Antibody Fv variants against the B5 domain of the Shouchella clausii phenylalanine--tRNA ligase beta subunit

Target sequence: RSERVIALDLDKMNERIGTNLSIMEVAALMRRLQFPCEKVGSDLHVTVPHRRGDITIPEDLYEEVARLYGYDELPS

Starting Fv: VH: EVTLKESGPALVKPTQTLTLTCTFSGFSSSTSGISAGWIRQPPGKALEWLANIYFDDEKEYNPSLKNRLTISKDTSKNQVVLTMTNMDPVDTATYYCARLQGILLAVWGQGTMVTVSS VL: DIQMTQSPSSLSASVGDRVTITCLASEDIQDVLAWYQQKPGKAPKLLIYAADKLQSGVPSRFSGSGSGTDYTLTISSLQPEDFATYYCQQYNDAALTFGGGTKVEIK

Predicted starting complex, target first:
């Protein structure tokens, strides 16, 4: 059985979702999701467990971080 | 603007179970899940974290209190509930709920004072 | 549990003073640390996250620094509205812990 490793570019993620998170904050968030991760240079290598087959590309991880971060949105 | 309001009894007798509700306003339940935490502060003393519940319903409890605490949520009502069993006078405190941004306690409610007394 | 030791427990200062508050963690918390301000009868307000990042709407006179186990909150020029109690809080571990607080009082 294969687990997927996704390289998360911190600068791209912060730019994409409008946050200013540190790499260690993102690592702490991944630990809360029970996603093993390792800092590799300026990137975070995240192991996505089999149960999350919906997470296949870095942008899927960005969306998970955005949900955990909690956007302040009001009904239009 | 997201706001939070704690509700529950102001007075609880020793051994009773405390139930506190945190209601979120200004937040669309259809756009993201609720992640929230509870923190207490005895009068004149430091803050003490109690429990978190995350958007995916995972929970974390203060290890020294986890046998007394239960946290749950109803995202359709934008509510988070904390239950604390076997209350004692030393549990007298202001109880706050807070919205998590990730794992950060970013936005806090005004707090509700709970007195545990005969 | 990661223990957070905050010093001093209180201090007296005048408007315009530079104020420094220290927070020591019992183990490396990798800059995953927040600072809160609490005025009497009010809820805590987030000032600093990730050790040195200023929360939106917080005045630039507040700054955070440090690494590893040693962290500092600095108020560069104390204002009347800054008299409050300040708390550090680590969020590196799942069991969140706060420092004991530092009360900043008017001299």
């Amino acid at each position: 059985r294969s687990e997927r490793v996704i390289a998360l570019d911190l600068d791209k993620m912060n730019e994409r979702i409008g946050t200013n998170l540190s790499i260690m904050e993102v690592a702490a968030l991944m630990r809360r999701l029970q996603f093993p991760c390792e800092k590799v240079g300026s990137d975070l290598h995240v192991t996505v467990p089999h149960r999350r087959g919906d997470i296949t590309i870095p942008e899927d991880l960005y969306e998970e971080v955005a949900r955990l971060y909690g956007y302040d949105e009001l009904p239009s | 603007e997201v706001t939070l309001k704690e509700s529950g009894p102001a007075l609880v007798k020793p051994t009773q179970t405390l139930t506190l509700t945190c209601t979120f306003s200004g937040f669309s339940s259809s756009t993201s899940g609720i992640s929230a935490g509870w923190i207490r502060q005895p009068p004149g003393k430091a803050l003490e974290w109690l429990a978190n519940i995350y958007f995916d319903d995972e929970k974390e409890y203060n290890p020294s209190l986890k046998n007394r605490l239960t946290i749950s949520k109803d995202t359709s009502k934008n509510q988070v509930v904390l239950t604390m069993t076997n209350m004692d006078p030393v549990d007298t405190a202001t109880y706050y709920c807070a919205r998590l941004q990730g794992i950060l306690l970013a936005v806090w409610g005004q707090g509700t004072m709970v007195t545990v007394s005969s | 549990d990661i223990q957070m030791t905050q010093s001093p427990s209180s201090l007296s200062a005048s408007v315009g003073d530079r104020v420094t508050i220290t927070c020591l963690a019992s183990e490396d918390i990798q800059d995953v640390l927040a600072w809160y301000q609490q005025k009497p009868g009010k809820a805590p307000k987030l000032l600093i996250y990730a050790a040195d990042k200023l929360q939106s709407g917080v005045p630039s006179r507040f700054s955070g620094s440090g690494s590893g186990t040693d962290y500092t909150l600095t108020i560069s020029s104390l204002q009347p509205e800054d008299f409050a109690t300040y708390y550090c809080q680590q969020y590196n571990d799942a069991a969140l812990t706060f420092g004991g607080g530092t009360k900043v009082e008017i001299k």

Binder residues are marked HC (heavy chain) or LC (light chain), and unmarked residues belong to the target. Numbering runs sequentially along each chain. All structures and binding changes here are computed, and none is measured.

The site is mostly helical. Initially, the light chain covers Asn20, Ser22, Met24, Glu25 and Arg31, while the heavy chain meets Arg32, Asp72 and a largely nonpolar surface formed by Ala28, Leu29, Leu33, Leu68 and Tyr69. Each mutant is built on and compared with the current lead, beginning with the starting Fv.

The first mutant combines HC Phe55Tyr and HC Ile103Trp. The CDR-H2 phenylalanine rests on Leu33 and Leu68, and the CDR-H3 isoleucine on Ala28, Leu29 and Arg32. With both swaps, the binder is expected to bind about as tightly, and neither is kept. The tyrosine trades Leu33 for Arg67, the tryptophan loses Leu29, and LC Lys53 loses its hydrogen bond to Asn20. Gains and losses may cancel.

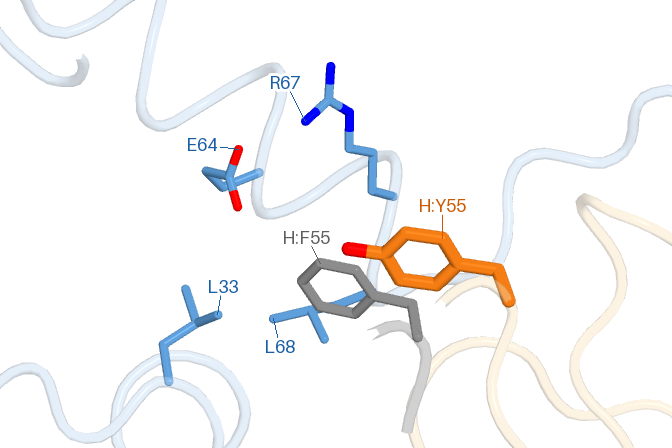
HC Phe55Tyr near Leu33, Glu64, Arg67 and Leu68, with the old side chain gray, the new one orange and target residues blue. The close-ups each come from a single predicted structure, whose polar contacts are dashed; the text follows the consensus of the predictions, so the two can differ.

HC Ser28Thr and HC Thr31Ile alter CDR-H1 residues that have no persistent target contact. The resulting complex is predicted to hold about as tightly as that of the current lead, which stays. HC Thr28 reaches Ser76, but HC Ile31 finds no stable partner, so this peripheral contact seems to add little.

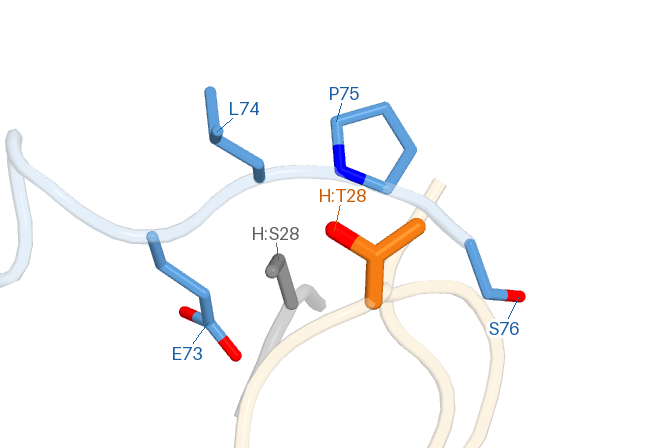
HC Ser28Thr beside Glu73, Leu74, Pro75 and Ser76.

HC Phe55Tyr alone replaces the ring lying against Leu33 and Leu68. Carrying it, the binder forms a stronger predicted interaction and becomes the current lead. The tyrosine packs against Arg67 and Leu68 and hydrogen-bonds to Glu64. Its hydroxyl probably suits this border between nonpolar and charged surface. That bond is absent from the first mutant, suggesting that HC Trp103 masks the benefit.

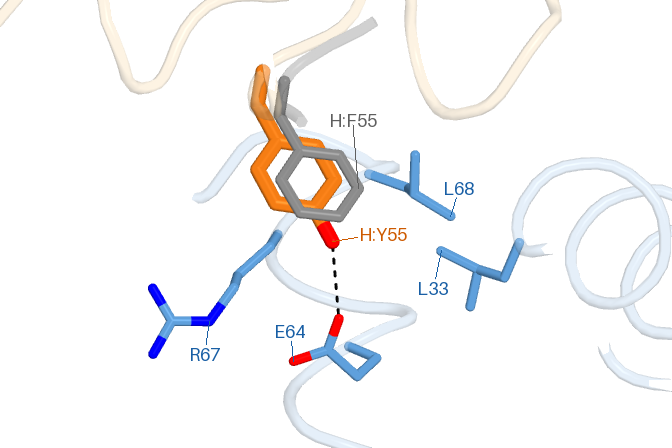
HC Phe55Tyr among Leu33, Glu64, Arg67 and Leu68.

HC Tyr55Asp replaces that tyrosine, while LC Val32Gln changes a CDR-L1 residue touching Met24 and Glu25. With this pair, the binder is expected to bind far less tightly, and the lead stands. No reliable pose emerges. Aspartate may repel Glu64 while giving up the ring's packing, and glutamine may suit Met24 poorly, but their effects cannot be separated.

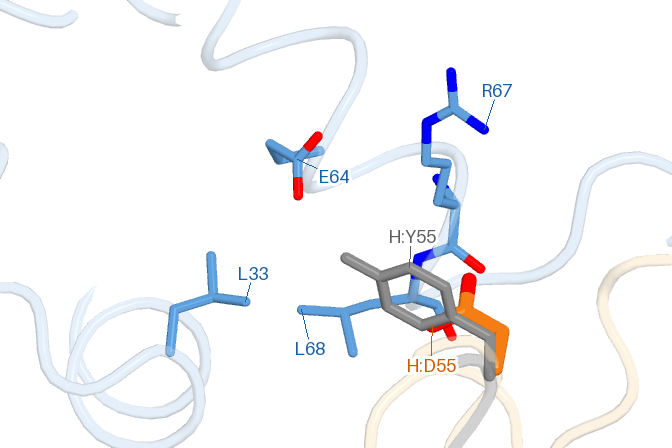
HC Tyr55Asp laid onto the earlier design's pose, near Glu64, Arg67 and Leu68.

The next mutant pairs HC Ile103Val with LC Lys53Ser. The isoleucine now leans on Arg32, and the CDR-L2 lysine hydrogen-bonds to Asn20 and touches Ser22. The complex is predicted to be much weaker, and both swaps are dropped. The binder cannot be placed with confidence; the shorter side chains may fall short of their partners.

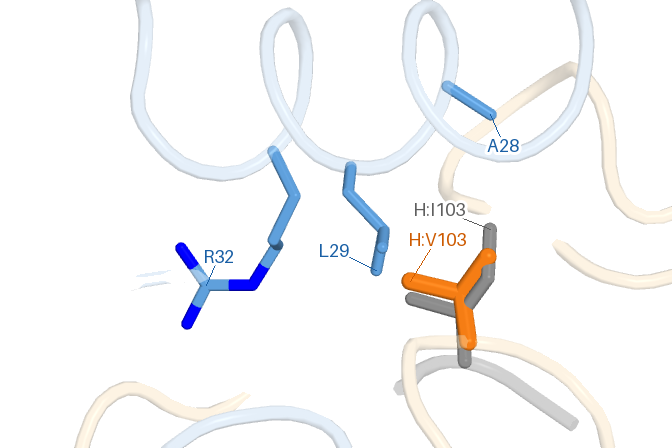
HC Ile103Val with Ala28, Leu29 and Arg32.

HC Ser28Tyr and HC Ile103Tyr replace a serine with no lasting contact and the isoleucine against Arg32. Carrying both, the binder forms a far weaker computed interaction and is set aside. Its pose is uncertain. Bulk at HC 103 is an incomplete explanation, since the earlier tryptophan mutant still docks.

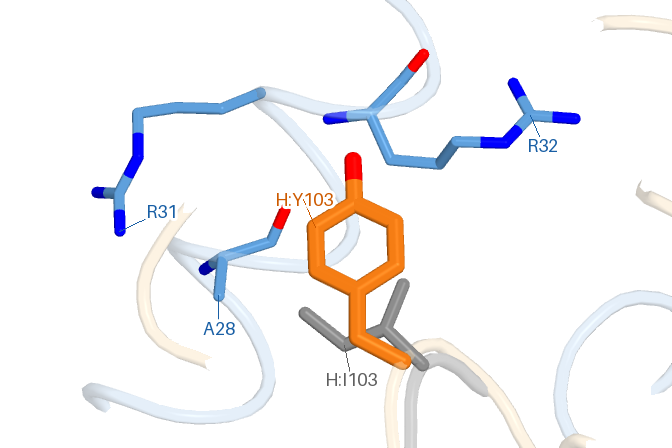
HC Ile103Tyr laid onto the earlier design's pose, near Ala28, Arg31 and Arg32.

LC Tyr91Arg changes a CDR-L3 residue that lies against Glu25 and hydrogen-bonds to it. With this swap, the binder is expected to bind less tightly, so tyrosine stays. Despite its complementary charge, arginine does not pair with Glu25 and only grazes Arg32. The backbone bond from LC Asn92 to Arg31 and the bond from LC Lys53 to Asn20 also disappear, suggesting that the ring helps seat the light chain.

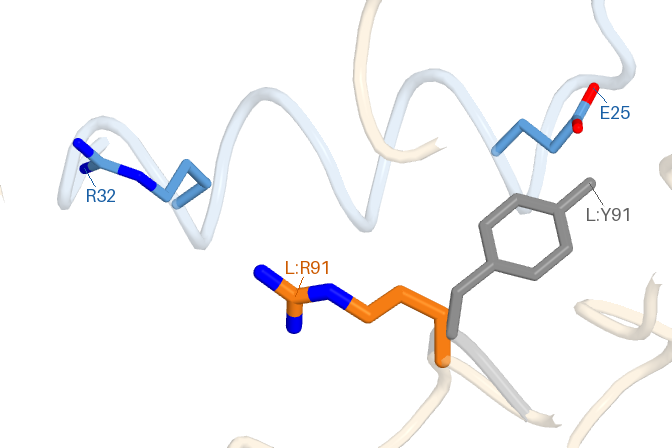
LC Tyr91Arg with Glu25 and Arg32.

HC Gly102Ile comes with LC Tyr49Asn. The CDR-H3 glycine forms a backbone-to-backbone hydrogen bond with Leu68, and the framework tyrosine brushes Asn20 and Glu25. The modelled complex is weaker, and the lead is unchanged. The isoleucine meets Glu25 and Leu29 and the asparagine bonds to the Asn20 backbone, but the pose shifts, taking HC Tyr55 off Arg67 and Leu68. A branched side chain may prevent the close approach that glycine allows.

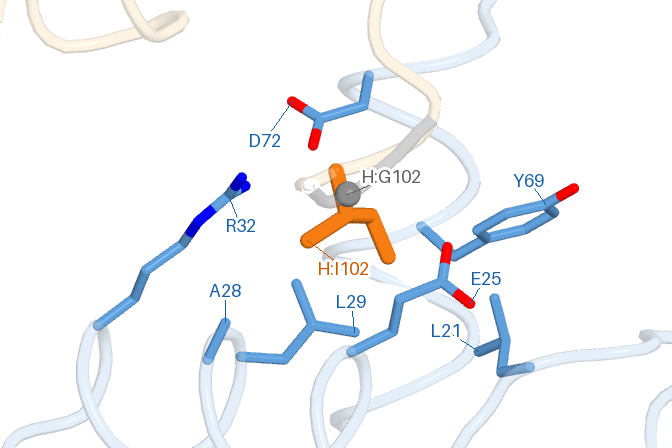
HC Gly102Ile, with the old binder laid onto the new pose, near Glu25, Leu29 and Tyr69.

LC Gln30Ile and LC Lys53Arg replace a CDR-L1 contact with Met24 and the lysine at Asn20 and Ser22. Carrying them, the binder forms a weaker predicted interaction, and neither is retained. Isoleucine still touches Met24, arginine adds bonds to the Asn20 and Leu21 backbones, and LC Val32 leaves Glu25. These contacts do not readily explain the decline.

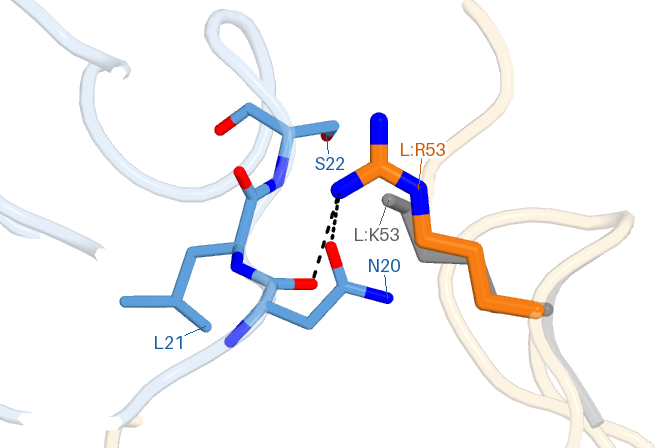
LC Lys53Arg beside Asn20, Leu21 and Ser22.

LC Lys53Gln changes the same lysine, together with LC Asn92Asp in CDR-L3, where asparagine bonds to Arg31 through both backbone and side chain. With these swaps, binding is expected to be far weaker, and the lead remains. No dependable pose is available to explain this or assign the loss, although aspartate looks a natural partner for Arg31.

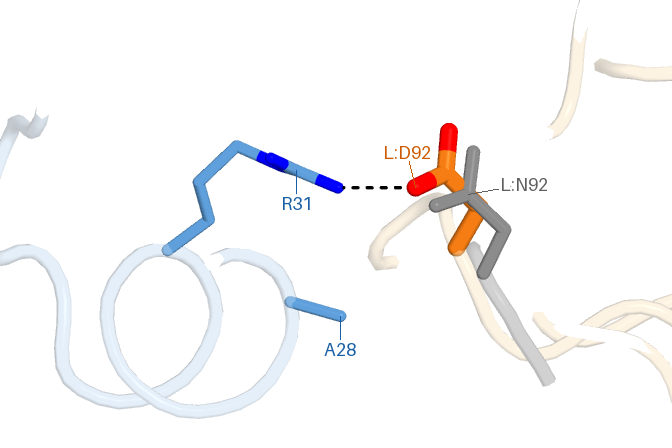
LC Asn92Asp with Ala28 and Arg31.

LC Ala50Tyr replaces a CDR-L2 alanine that sits against Glu25. The complex is predicted to hold far less tightly, so alanine is kept. No trustworthy pose results, probably because an aromatic ring cannot fit where a methyl group meets the helix.

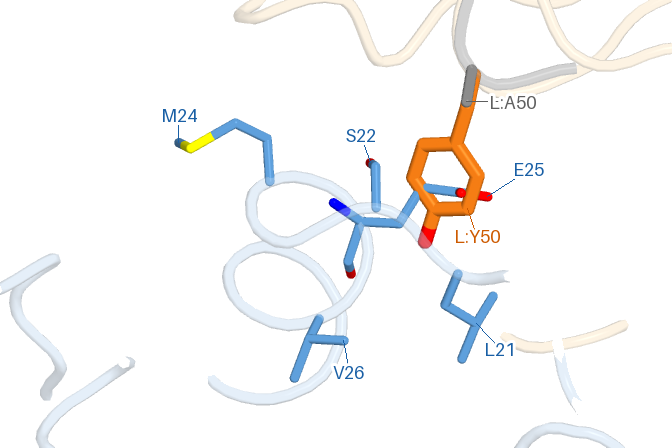
LC Ala50Tyr laid onto the earlier design's pose, near Ser22, Met24 and Glu25.

HC Ser35Asn and LC Tyr49Arg alter a CDR-H1 serine that skims Leu68 and the framework tyrosine that brushes Asn20 and Glu25. Carrying both, the binder forms a stronger computed interaction and becomes the current lead. The asparagine hydrogen-bonds to the Arg67 and Leu68 backbones, while the arginine forms a salt bridge with Glu25 and bonds to the Asn20 backbone. Turning marginal contacts into polar pairings likely outweighs the lost bond from LC Lys53 to Asn20, though neither swap is tested alone.

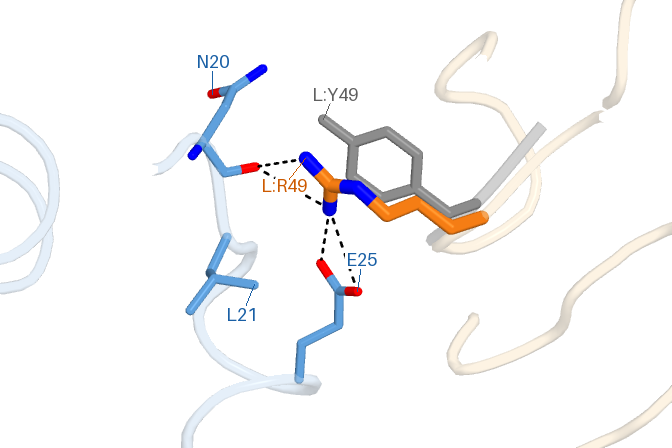
LC Tyr49Arg with Asn20, Leu21 and Glu25.

HC Tyr54Phe and LC Tyr91Arg replace a CDR-H2 ring on Leu68 and the ring bonded to Glu25. With this pair, the binder is expected to bind less tightly, and both are discarded. Phenylalanine contacts Arg32 and Leu68, but arginine again abandons Glu25. Given its effect alone, LC Tyr91Arg is the likelier cause.

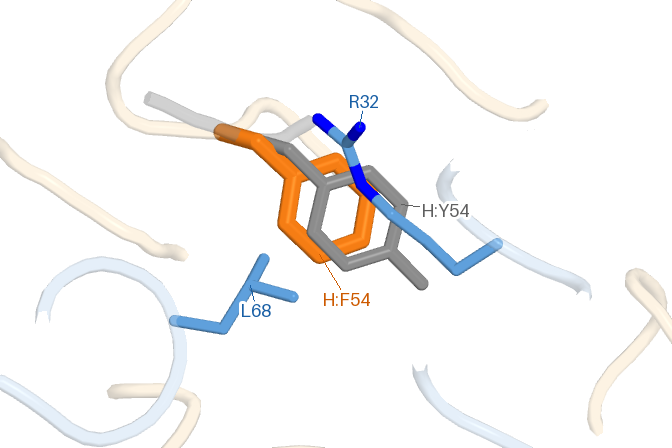
HC Tyr54Phe with Arg32 and Leu68.

HC Phe27Val and HC Glu60Phe change a CDR-H1 ring against Asp72 and a CDR-H2 glutamate that scarcely reaches Arg32. The predicted complex is tighter, making this mutant the current lead. HC Phe60 lies against Arg32, plausibly in a cation–π interaction. The smaller valine may let neighbors settle, since the HC Ser28 backbone now bonds to Asp72 and HC Gln101 bonds to Tyr69. Either swap could supply the gain.

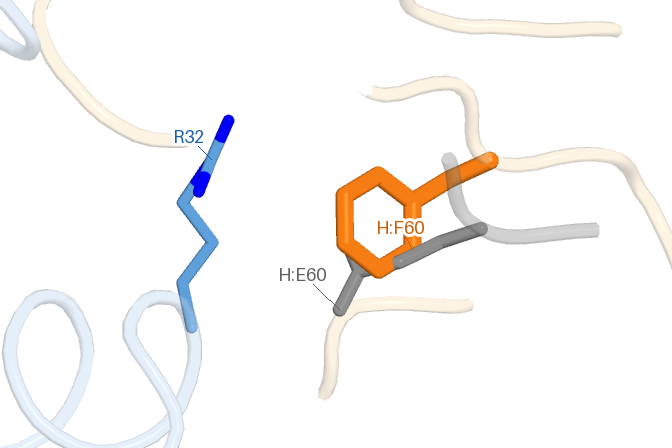
HC Glu60Phe beside Arg32.

HC Tyr54Gln and HC Leu100Lys replace the ring now on Arg32 and Leu68 and a CDR-H3 leucine at the fringe of Tyr69 and Glu73. Carrying them, the binder forms a modelled interaction that roughly matches that of the current lead, which stays. Glutamine preserves the packing and bonds to the Arg32 backbone, while lysine remains marginal. Losing the bond from HC Gln101 to Tyr69 may offset new bonds here and elsewhere.

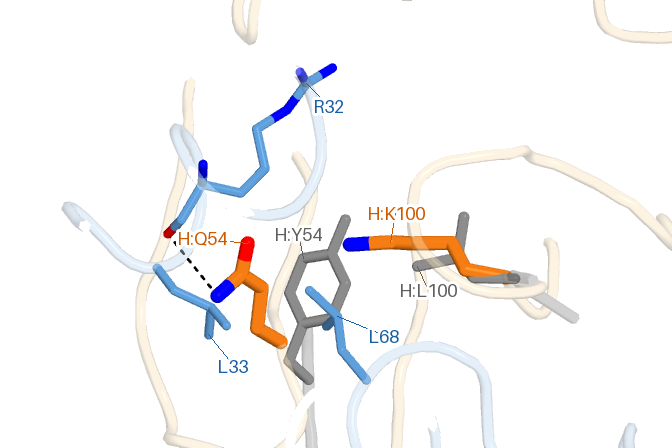
HC Tyr54Gln and HC Leu100Lys, shown with Arg32, Leu33 and Leu68.

LC Ala50Lys and LC Tyr91Arg both replace residues resting on Glu25. With these swaps, the binder is expected to bind far less tightly, and neither is adopted. The pose is unresolved. Crowding at LC 50 probably compounds the loss of the tyrosine, despite the added positive charge.

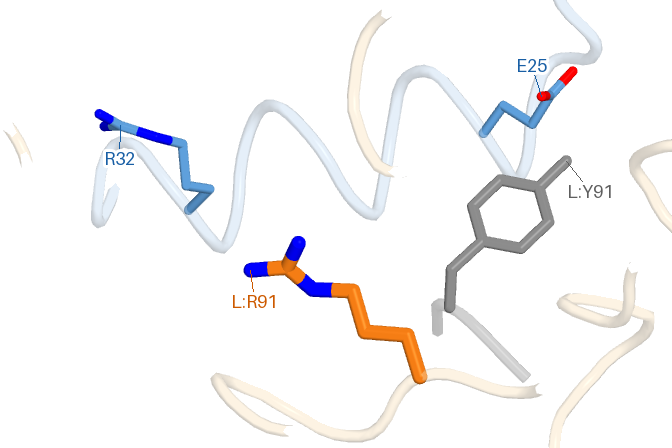
LC Tyr91Arg laid onto the earlier design's pose, with Glu25 and Arg32.

The top-ranked design carries HC Phe27Val, HC Ser35Asn, HC Phe55Tyr, HC Glu60Phe and LC Tyr49Arg. It has a confidently modelled interface and is predicted to bind far more tightly than the starting Fv.

Final Fv: VH: EVTLKESGPALVKPTQTLTLTCTFSGVSSSTSGINAGWIRQPPGKALEWLANIYYDDEKFYNPSLKNRLTISKDTSKNQVVLTMTNMDPVDTATYYCARLQGILLAVWGQGTMVTVSS VL: DIQMTQSPSSLSASVGDRVTITCLASEDIQDVLAWYQQKPGKAPKLLIRAADKLQSGVPSRFSGSGSGTDYTLTISSLQPEDFATYYCQQYNDAALTFGGGTKVEIK

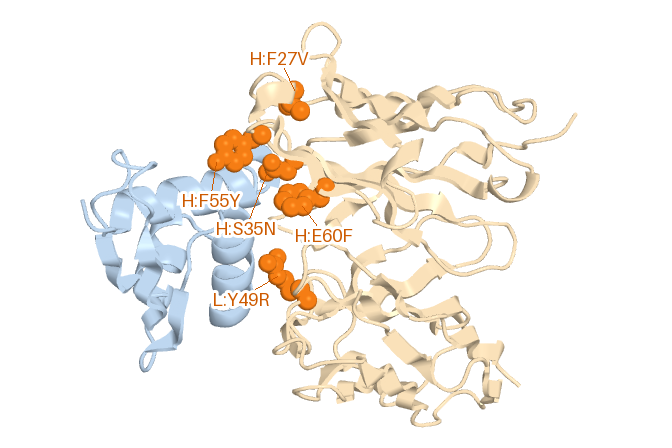
The final complex, with the target pale blue, the binder pale orange and side chains that differ from the start as orange spheres.

For this target, the predictions favor a heavy chain that surrounds Leu68 with packing and hydrogen bonds: tyrosine at HC 55 to reach Glu64, and asparagine at HC 35 and glycine at HC 102 to engage the target backbone. They also favor isoleucine at HC 103 against Ala28 and Leu29, and an aromatic ring at HC 60 on Arg32 alongside a smaller residue at HC 27. On the light chain, Glu25 is best served by arginine at LC 49, a small residue at LC 50 and tyrosine at LC 91, flanked by LC Lys53 at Ser22 and LC Asn92 at Arg31. Among the retained swaps, only HC Phe55Tyr is shown to help on its own.

The predictions argue most directly against bulk at LC 50 and arginine at LC 91. Paired swaps also caution against aspartate at HC 55 and against replacing HC Gly102, HC Ile103 or LC Lys53. A complementary charge appears useful only where it can reach its partner without disturbing the existing packing.